Scientist: What is the target?

Colleague: It is a DUF503 domain-containing protein from Chloroflexota, possibly just one domain of it. The site combines hydrophobic and acidic strand residues with neighbouring loops. All structures and binding effects we discuss are inferred by computation, not observed.

Scientist: The target sequence is: MIVSVCKLFLILPSRSLKDKRRIVRSLTEKAASRFRISVSEVDSNDVPAAAVIGMSSVSSESRHANSIIDRAIEFIQAERPDIEMMDVERETLTGF

The starting antibody Fv, numbered sequentially along each chain, is: VH: QVQLQQPGAELVKPGASVKLSCKASGYIFDWDAFHWVKQRPGRGLEWIGRIILYKGRAAYNEKFKSKATLQVDKPSSTAYMQLSSLTSEDSAVYYCARGSADYYNPFEYWGQGTTLTVSS VL: QAVVTQESALTTSPGETVTLTCRSSTGDLAGRYTVNWVQEKPDHLFTGLIGGTYFQTPGVPARFSGSLIGDKAALTITGGQTEDEAIYFCALTRNMIKVFGGGTKLTVL

Backbone model:
């Protein structure tokens, strides 16, 4: 069993936690629905202009699991080009 | 709050390299960035790139990818920009800039700039 | 590579409202770019005014506001002051890349 995971470090055009939660919820729900993956905010919850989004994909093959995460990242950037991606952390887990 | 210290001037010869510094003091946002900006008289501002203090990950303007290399030293809260193969086109004032965590603006705080002169 | 265009110069008077604009050669800004506004005063004194397109940096006077108007970003100074005489730059961000405009010289007579 292969699990591909990532964290996206995002800067948002928002100044309130309410605006941030609206943007983050929209992005996470759309990505989860389109790619059938787990997507959630995992850190920086109390910073209005910053979000850390976690994503995970499960497959029998590393290439497929990683490809789904690559496509989800591309989707997020295409959906909201006004969000700045500051960093991406990736890992592929194989020993399950 | 954030203060950015840069050397005032550097004089270098064509073909050489130079390493410009930007030391931050005050509040540090772990994954915020040092941004580097070039200003030539009458030509406005050009964004060169940025580097994240926390991870040392850089992003560059395509125009500067072969010219500039960004580095950070987290213990000293100092960012560096190395400019290589210097020509007269590299003579400019170079600024570093940073934001803060509360209301993100990547250009909130600026250094006073380093005047680089490339002269034979 | 987007070309970012600003008025080269504008003149206003104390107490008047003035709007500076910023546009991209690639079209509309909404949902596509984040806009920052920066003020340059004499002796290379740079200050960030607006981040996230709309949001004043703490300590920035309330007379400065950021918005989108049509296909342009706008910096509006409501009731301009003589100390607002400066050069104003916008910067547009898309896909982690930032591009500055040429700057607008604001004269306050």
């Amino acid at each position: 069993m292969i699990v591909s995971v990532c964290k996206l470090f995002l800067i948002l055009p928002s100044r309130s936690l309410k605006d941030k939660r609206r943007i983050v919820r929209s992005l996470t729900e759309k990505a989860a629905s389109r790619f059938r993956i787990s997507v959630s905010e995992v850190d920086s919850n109390d910073v209005p202009a910053a979000a850390v989004i976690g994503m995970s994909s499960v497959s029998s093959e590393s290439r497929h699991a990683n490809s789904i995460i690559d496509r989800a990242i591309e989707f997020i950037q295409a959906e909201r080009p006004d969000i700045e991606m500051m960093d991406v952390e990736r890992e592929t887990l194989t020993g399950f | 709050q954030v203060q950015l210290q840069q050397p005032g001037a550097e004089l270098v010869k064509p073909g050489a390299s130079v390493k410009l510094s930007c030391k931050a003091s005050g509040y540090i946002f772990d994954w915020d960035a040092f941004h580097w900006v070039k200003q030539r008289p009458g030509r406005g501002l050009e964004w060169i790139g940025r580097i994240i203090l926390y991870k040392g990950r850089a992003a560059y303007n395509e125009k500067f990818k072969s010219k500039a290399t960004l580095q950070v030293d987290k213990p000293s809260s100092t960012a560096y920009m190395q400019l290589s193969s210097l020509t007269s086109e590299d003579s400019a004032v170079y600024y570093c800039a940073r934001g803060s965590a509360d209301y993100y603006n990547p250009f909130e705080y600026w250094g006073q700039g380093t005047t680089l002169t490339v002269s034979s | 590579q987007a070309v970012v265009t600003q008025e080269s110069a504008l003149t206003t008077s104390p107490g008047e409202t003035v709007t500076l604009t910023c546009r991209s050669s690639t079209g509309d800004l909404a949902g596509r770019y984040t806009v920052n506004w920066v003020q340059e005063k004499p002796d290379h004194l740079f200050t960030g005014l607006i981040g996230g397109t709309y949001f004043q940096t703490p300590g920035v006077p309330a007379r400065f506001s950021g918005s989108l108007i049509g296909d342009k970003a706008a910096l509006t100074i409501t009731g301009g002051q003589t100390e607002d005489e400066a050069i104003y730059f916008c910067a547009l961000t898309r896909n982690m890349i930032k591009v500055f405009g040429g700057g607008t010289k604001l004269t306050v007579l």

How do they meet?

Colleague: Heavy-chain Trp31 lies against the target's Phe9, Leu10, Ile11, Ala50 and Met86. Heavy-chain Lys55 and Arg57 form salt bridges with target Glu89 and Asp87, and light-chain Lys98 with Glu84. This design is our first reference.

Scientist: If heavy-chain p.Ser100Ala and light-chain p.Lys98Ser were adopted, would they be worth keeping?

Colleague: No, predicted binding declines sharply. The candidate has no reliable placement on the target. Ser100, in CDR-H3, has no lasting contact to lose, but serine cannot replace the charge that Lys98, in CDR-L3, offers target Glu84. That is the likelier cause, though neither substitution is tested alone.

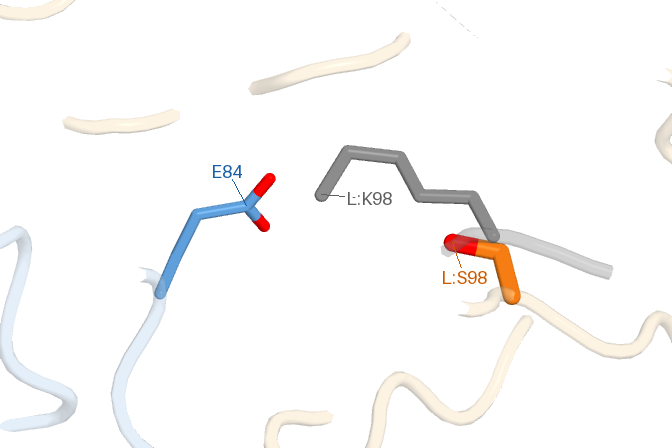
Light-chain p.Lys98Ser is shown near target Glu84, with the old side chain gray, the new one orange and target residues blue. These views use one predicted model apiece and draw its polar contacts as dashes; the text counts only contacts that most of the models share.

Scientist: Could you check whether heavy-chain p.Trp31Ser, p.Arg50Ile and p.Tyr104Met, with light-chain p.Phe55Leu, give the target a stronger partner?

Colleague: No, a much weaker one is predicted, with no dependable pose. Serine lacks the broad ring of Trp31 in CDR-H1, and isoleucine cannot make the hydrogen bond from Arg50, in CDR-H2, to the target's Met86 backbone. The aromatic rings against target Ile11 and the Pro13 loop go too, so blame cannot be apportioned.

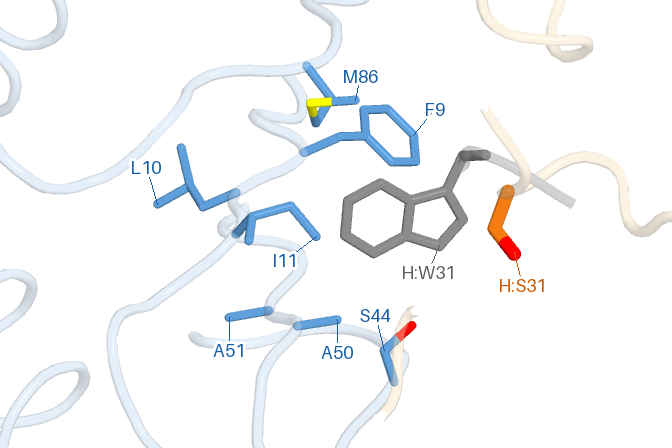
Heavy-chain p.Trp31Ser is overlaid on the earlier pose, near target Phe9, Ile11, Ala50 and Met86.

Scientist: Tell me whether the candidate with light-chain p.Tyr33Lys and p.Lys98Leu gains or loses affinity.

Colleague: It loses a great deal of predicted affinity, and its position is uncertain. Tyr33, in CDR-L1, only grazes target Asp82 in the reference. Leucine, like serine, cannot form the Glu84 salt bridge, which again suggests that Lys98 matters.

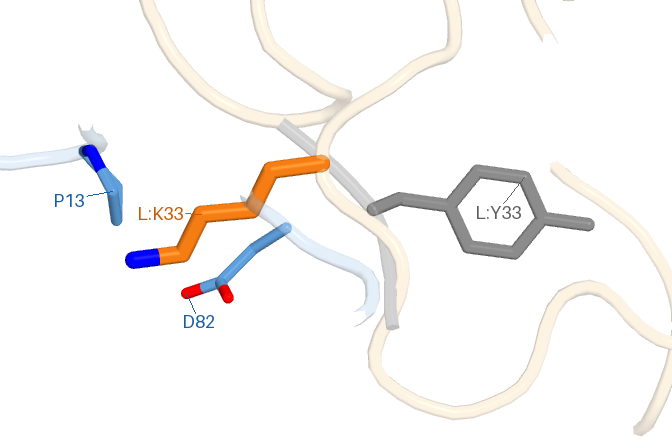
Light-chain p.Tyr33Lys is shown with target Pro13 and Asp82.

Scientist: Would light-chain p.Gly31Thr and p.Phe55Leu be worth adopting?

Colleague: No, modelled binding declines, and no pose is trustworthy. Gly31, in CDR-L1, skims target Arg80 to Asp82, while Phe55, in CDR-L2, rests on Pro13, Ser14 and Arg15. A flat ring may suit that loop better than branched leucine, but threonine could also contribute.

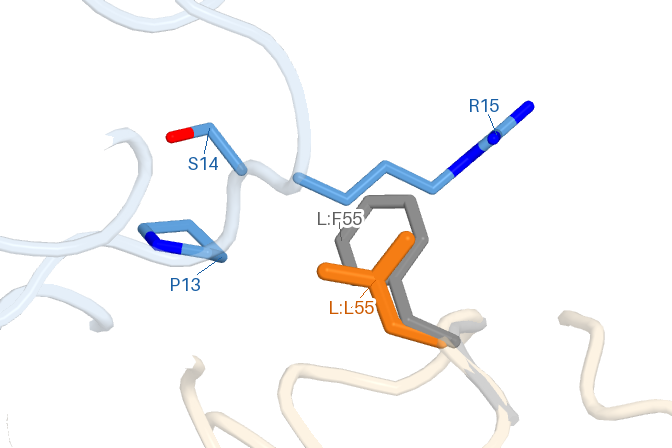
Light-chain p.Phe55Leu is superimposed on the earlier pose beside target Pro13, Ser14 and Arg15.

Scientist: Do heavy-chain p.Trp31Gly and p.Arg57Lys, with light-chain p.Tyr33Thr and p.Gly52Pro, make a stronger partner?

Colleague: No, a far weaker one in the prediction, without a settled pose. Glycine removes the whole Trp31 side chain from the hydrophobic patch. Lysine keeps the charge facing target Asp87, but with less reach. Proline could also strain CDR-L2, where Gly52 brushes target Pro13.

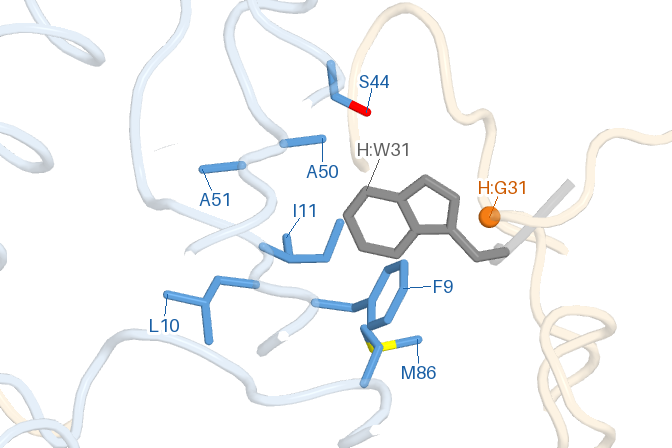
Heavy-chain p.Trp31Gly is placed on the earlier pose, near target Phe9, Ile11, Ala50 and Met86.

Scientist: Does affinity rise or fall with heavy-chain p.Trp31Leu and p.Arg50Phe plus light-chain p.Gly52Met?

Colleague: Predicted affinity falls. Leu31 merely grazes target Met86, and Phe50 loses arginine's backbone hydrogen bond and packing there. Met52 gains contact with target Ile11, Leu12 and Pro13, and heavy-chain Lys55 pairs with Asp87 as Arg57 stops lying against it. Those gains apparently fall short, and leucine seems too small to replace tryptophan. The starting design remains the reference.

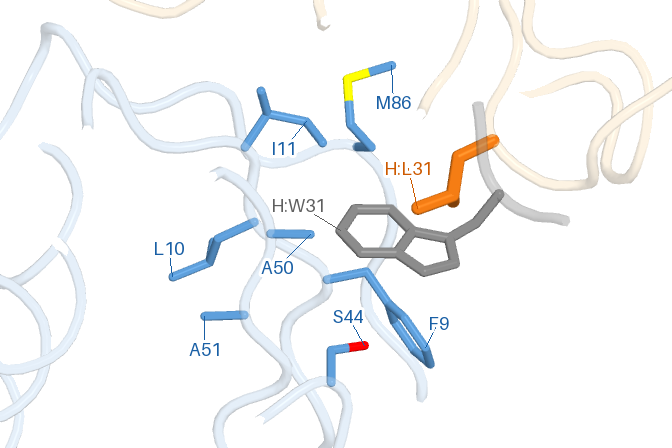
Heavy-chain p.Trp31Leu is shown with target Phe9, Ile11, Ala50 and Met86.

Scientist: If heavy-chain p.Ile52Phe and p.Lys55Arg were adopted, would they be worth keeping?

Colleague: Yes, predicted binding improves, and both enter the reference. In CDR-H2, Phe52 keeps isoleucine's contacts with target Met86 and Asp87 and also reaches Phe9. Lys55 pairs only with target Glu89, whereas arginine's broad charged group bridges Asp87 and Glu89 while its side chain meets Phe9. Both plausibly help. Heavy-chain Trp31 also trades target Leu10 and Met86 for Val52.

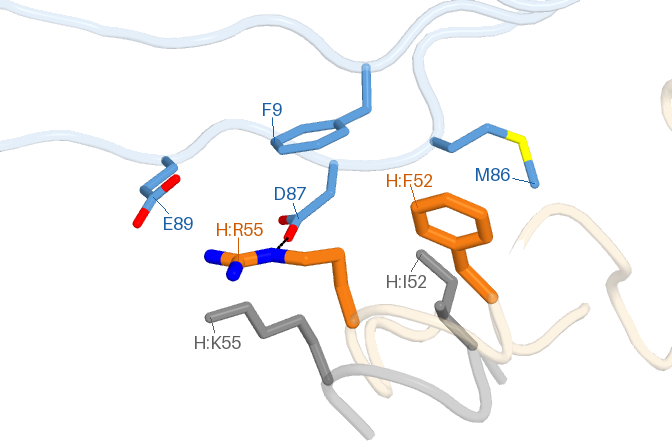
Heavy-chain p.Lys55Arg and p.Ile52Phe are shown with target Phe9, Met86, Asp87 and Glu89.

Scientist: Could you check whether heavy-chain p.Arg55Asn and p.Ala101Tyr, with light-chain p.Asn95Ile, make a stronger partner than the reference?

Colleague: No, the computed partner is much weaker and cannot be placed reliably. Neutral asparagine gives up Arg55's salt bridges. Tyrosine may crowd the spot where Ala101, in CDR-H3, approaches target Ile11 and Ala49. Asn95, in CDR-L3, bonds to target Pro81 backbone to backbone, so isoleucine's effect is harder to read.

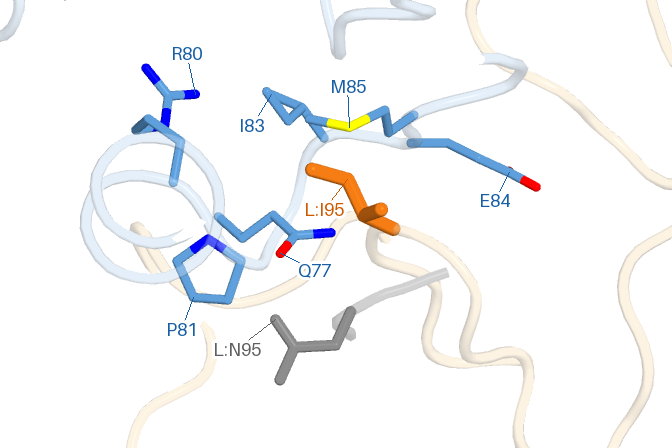
Light-chain p.Asn95Ile is overlaid on the earlier pose, near target Gln77, Pro81 and Glu84.

Scientist: Tell me whether heavy-chain p.Trp31Ser and p.Tyr54Phe, with light-chain p.Arg32His and p.Met96Phe, gain or lose affinity.

Colleague: They lose heavily in predicted affinity, leaving the pose unresolved. Losing Trp31's ring is again the obvious suspect. Tyr54, against target Phe9, sheds only a hydroxyl, and Arg32 is peripheral. A rigid phenylalanine might also fit poorly where flexible Met96, in CDR-L3, lies along target Glu84 and Met85.

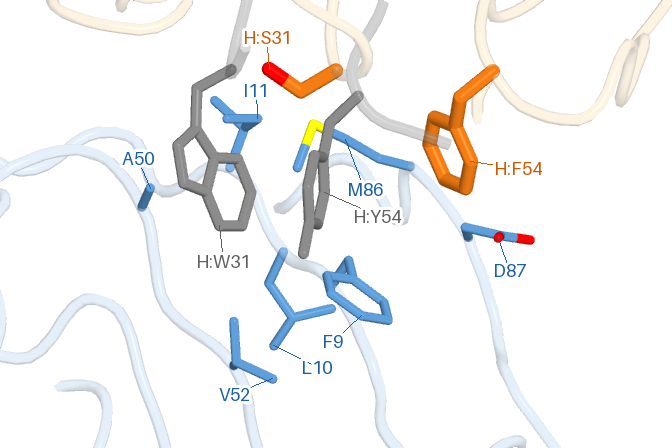
Heavy-chain p.Trp31Ser and p.Tyr54Phe are shown with target Phe9, Ile11, Val52 and Met86.

Scientist: Would heavy-chain p.Arg50Val, p.Arg55Met and p.Ala101Leu, with light-chain p.Thr34Tyr, be worth keeping?

Colleague: No, binding is expected to drop steeply, and no credible pose emerges. Valine cannot supply Arg50's hydrogen bonds to the target's Met85 and Met86 backbone, and methionine cannot supply Arg55's charge. Bulky tyrosine may also disrupt the bond from Thr34, in CDR-L1, to target Asp82. Leu101's share is unknown.

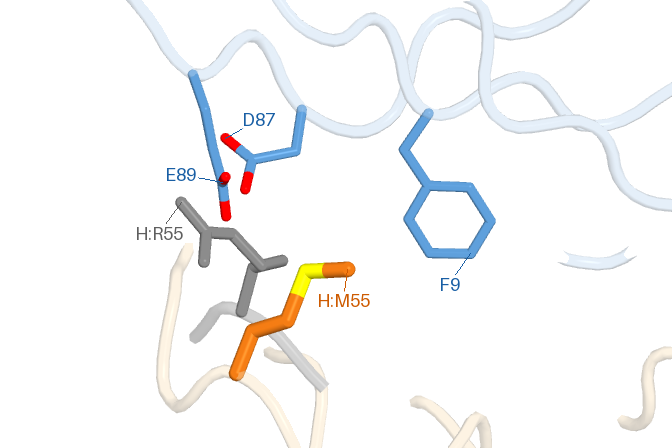
Heavy-chain p.Arg55Met is shown with target Phe9, Asp87 and Glu89.

Scientist: Do heavy-chain p.Ala33Ser, p.Tyr54Leu and p.Ala101Val, with light-chain p.Gly31Asp, give the target a stronger partner?

Colleague: Yes, a stronger one is predicted, and this becomes the reference. Val101 turns alanine's glancing contact into packing against target Ile11 and Ala49, suggesting room for a modest hydrophobic group. Asp31 gains a salt bridge with target Arg80, though it sits near the like-charged Asp82. Leu54 preserves the Phe9 contact, and Ser33, like alanine, only brushes Met86. The credit belongs to the set.

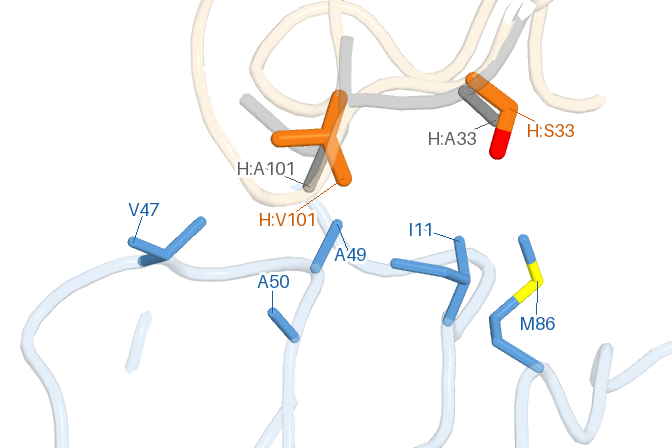
Heavy-chain p.Ala101Val and p.Ala33Ser are shown with target Ile11, Val47, Ala49 and Met86.

Scientist: Does the candidate with heavy-chain p.Tyr104Gly and light-chain p.Asp31Gly gain or lose affinity?

Colleague: Neither; predicted affinity is about the same, so the reference stands. In CDR-H3, glycine gives up Tyr104's contacts with target Ile11, Leu12 and Pro13 and its hydrogen bond to the Asp82 backbone. Removing Asp31 costs the Arg80 salt bridge but may relieve repulsion from Asp82. Either these effects offset each other or neither side chain contributes much.

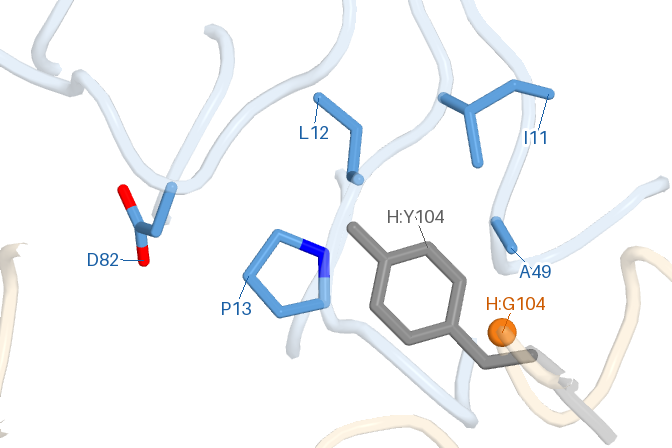
Heavy-chain p.Tyr104Gly is shown with target Ile11, Leu12, Pro13 and Asp82.

Scientist: If heavy-chain p.Gly99Ser and p.Pro106Ser were adopted, would binding benefit?

Colleague: Yes, modelled binding improves, and both join the reference. Neither CDR-H3 position holds a target contact before or after. Elsewhere, heavy-chain Asn105 and light-chain Thr34 gain hydrogen bonds to target Glu84, while Thr34 loses its bond to the Asp82 backbone and some packing at Ile11 and Pro81 goes. Replacing glycine and proline changes backbone freedom, so the loop may be settling differently.

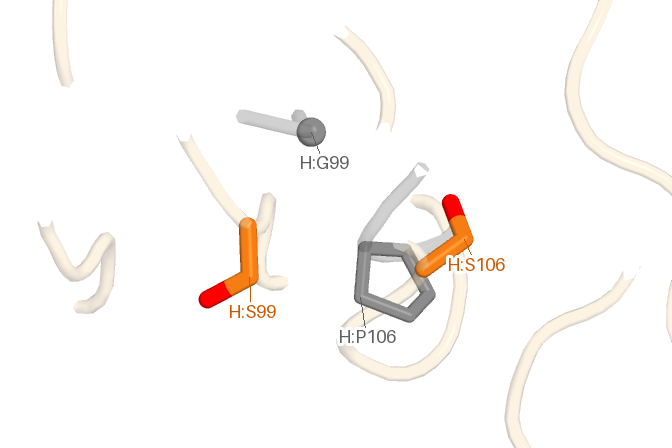
Heavy-chain p.Gly99Ser and p.Pro106Ser are shown, with no target residue near enough to draw.

Scientist: Could you check whether heavy-chain p.Gly56Leu and p.Tyr104His, with light-chain p.Thr34Ile, make a stronger partner?

Colleague: Yes, the prediction is a stronger partner, and all are carried forward. His104 exchanges tyrosine's contacts with target Leu12, Pro13 and Arg15 for a hydrogen bond to the Ser14 backbone. Ile34 loses threonine's bond to Glu84 but rests against both Asp82 and Glu84. Position 56, in CDR-H2, stays out of steady contact. These changes do not clearly explain the gain.

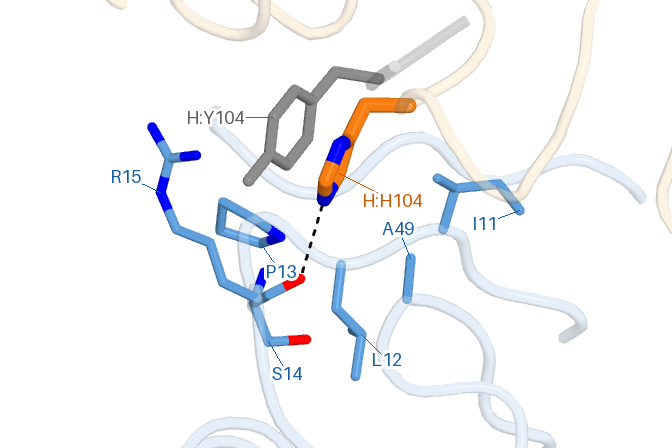
Heavy-chain p.Tyr104His is shown with target Leu12, Pro13, Ser14 and Arg15.

Scientist: Tell me whether heavy-chain p.Phe52Gln and p.Leu54Phe, with light-chain p.Phe55Trp, gain or lose affinity.

Colleague: They lose much of their predicted affinity. Gln52 keeps target Met86 but lets go of Phe9 and Asp87, while Phe54 still meets Phe9. Trp55 retains Arg15 but loses Pro13, and heavy-chain His104's bond to Ser14 disappears. Polar glutamine probably suits the hydrophobic patch poorly, and the larger tryptophan may sit differently on the loop.

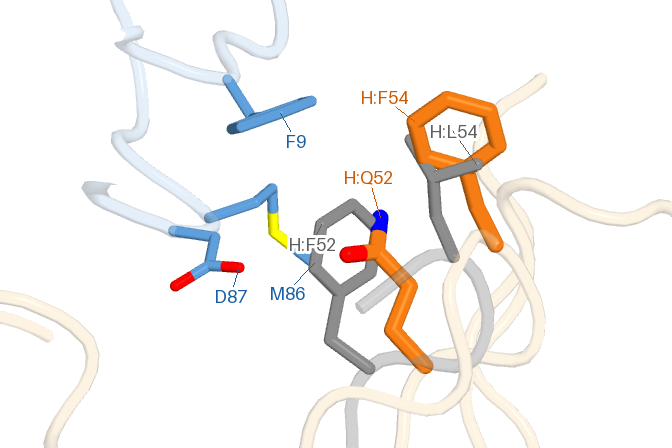
Heavy-chain p.Phe52Gln and p.Leu54Phe are shown with target Phe9, Met86 and Asp87.

Scientist: Which design is best overall?

Colleague: The reference that last gains heavy-chain Leu56 and His104 and light-chain Ile34. It is predicted to bind far better than the start, with a confidently modelled interface. Its sequence is: VH: QVQLQQPGAELVKPGASVKLSCKASGYIFDWDSFHWVKQRPGRGLEWIGRIFLLRLRAAYNEKFKSKATLQVDKPSSTAYMQLSSLTSEDSAVYYCARSSVDYHNSFEYWGQGTTLTVSS VL: QAVVTQESALTTSPGETVTLTCRSSTGDLADRYIVNWVQEKPDHLFTGLIGGTYFQTPGVPARFSGSLIGDKAALTITGGQTEDEAIYFCALTRNMIKVFGGGTKLTVL

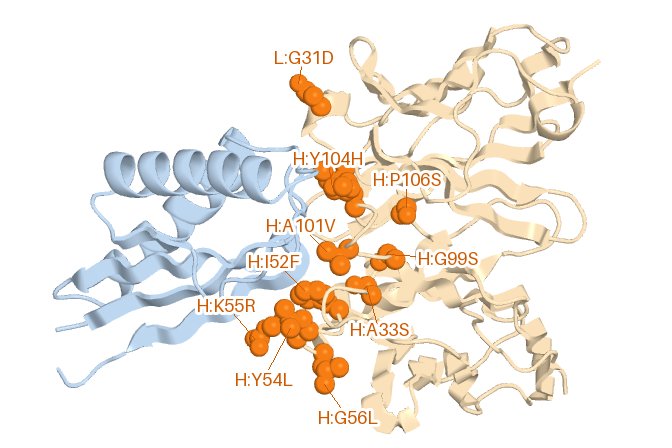
The whole final complex is shown with the target pale blue, the binder pale orange and side chains differing from the start as orange spheres.

Scientist: So what does this target want from a binder?

Colleague: The predictions favor hydrophobic cover around target Phe9, Ile11 and Met86, from aromatic heavy-chain Trp31 and Phe52, with Leu54 and compact Val101 alongside. They favor positive charges along the acidic strand: heavy-chain Arg55 and Arg57 at Asp87 and Glu89, and light-chain Lys98 at Glu84. Heavy-chain Arg50 supplies a hydrogen bond to the Met86 backbone, and light-chain Phe55 covers Pro13 and Arg15. Heavy-chain 104 is more tolerant, and CDR-H3 residues away from the target can matter too.

They disfavor shrinking Trp31, neutralizing those charges, replacing either phenylalanine, and possibly going larger than valine at heavy-chain 101. Because every candidate combines substitutions, each preference for a single position remains an inference.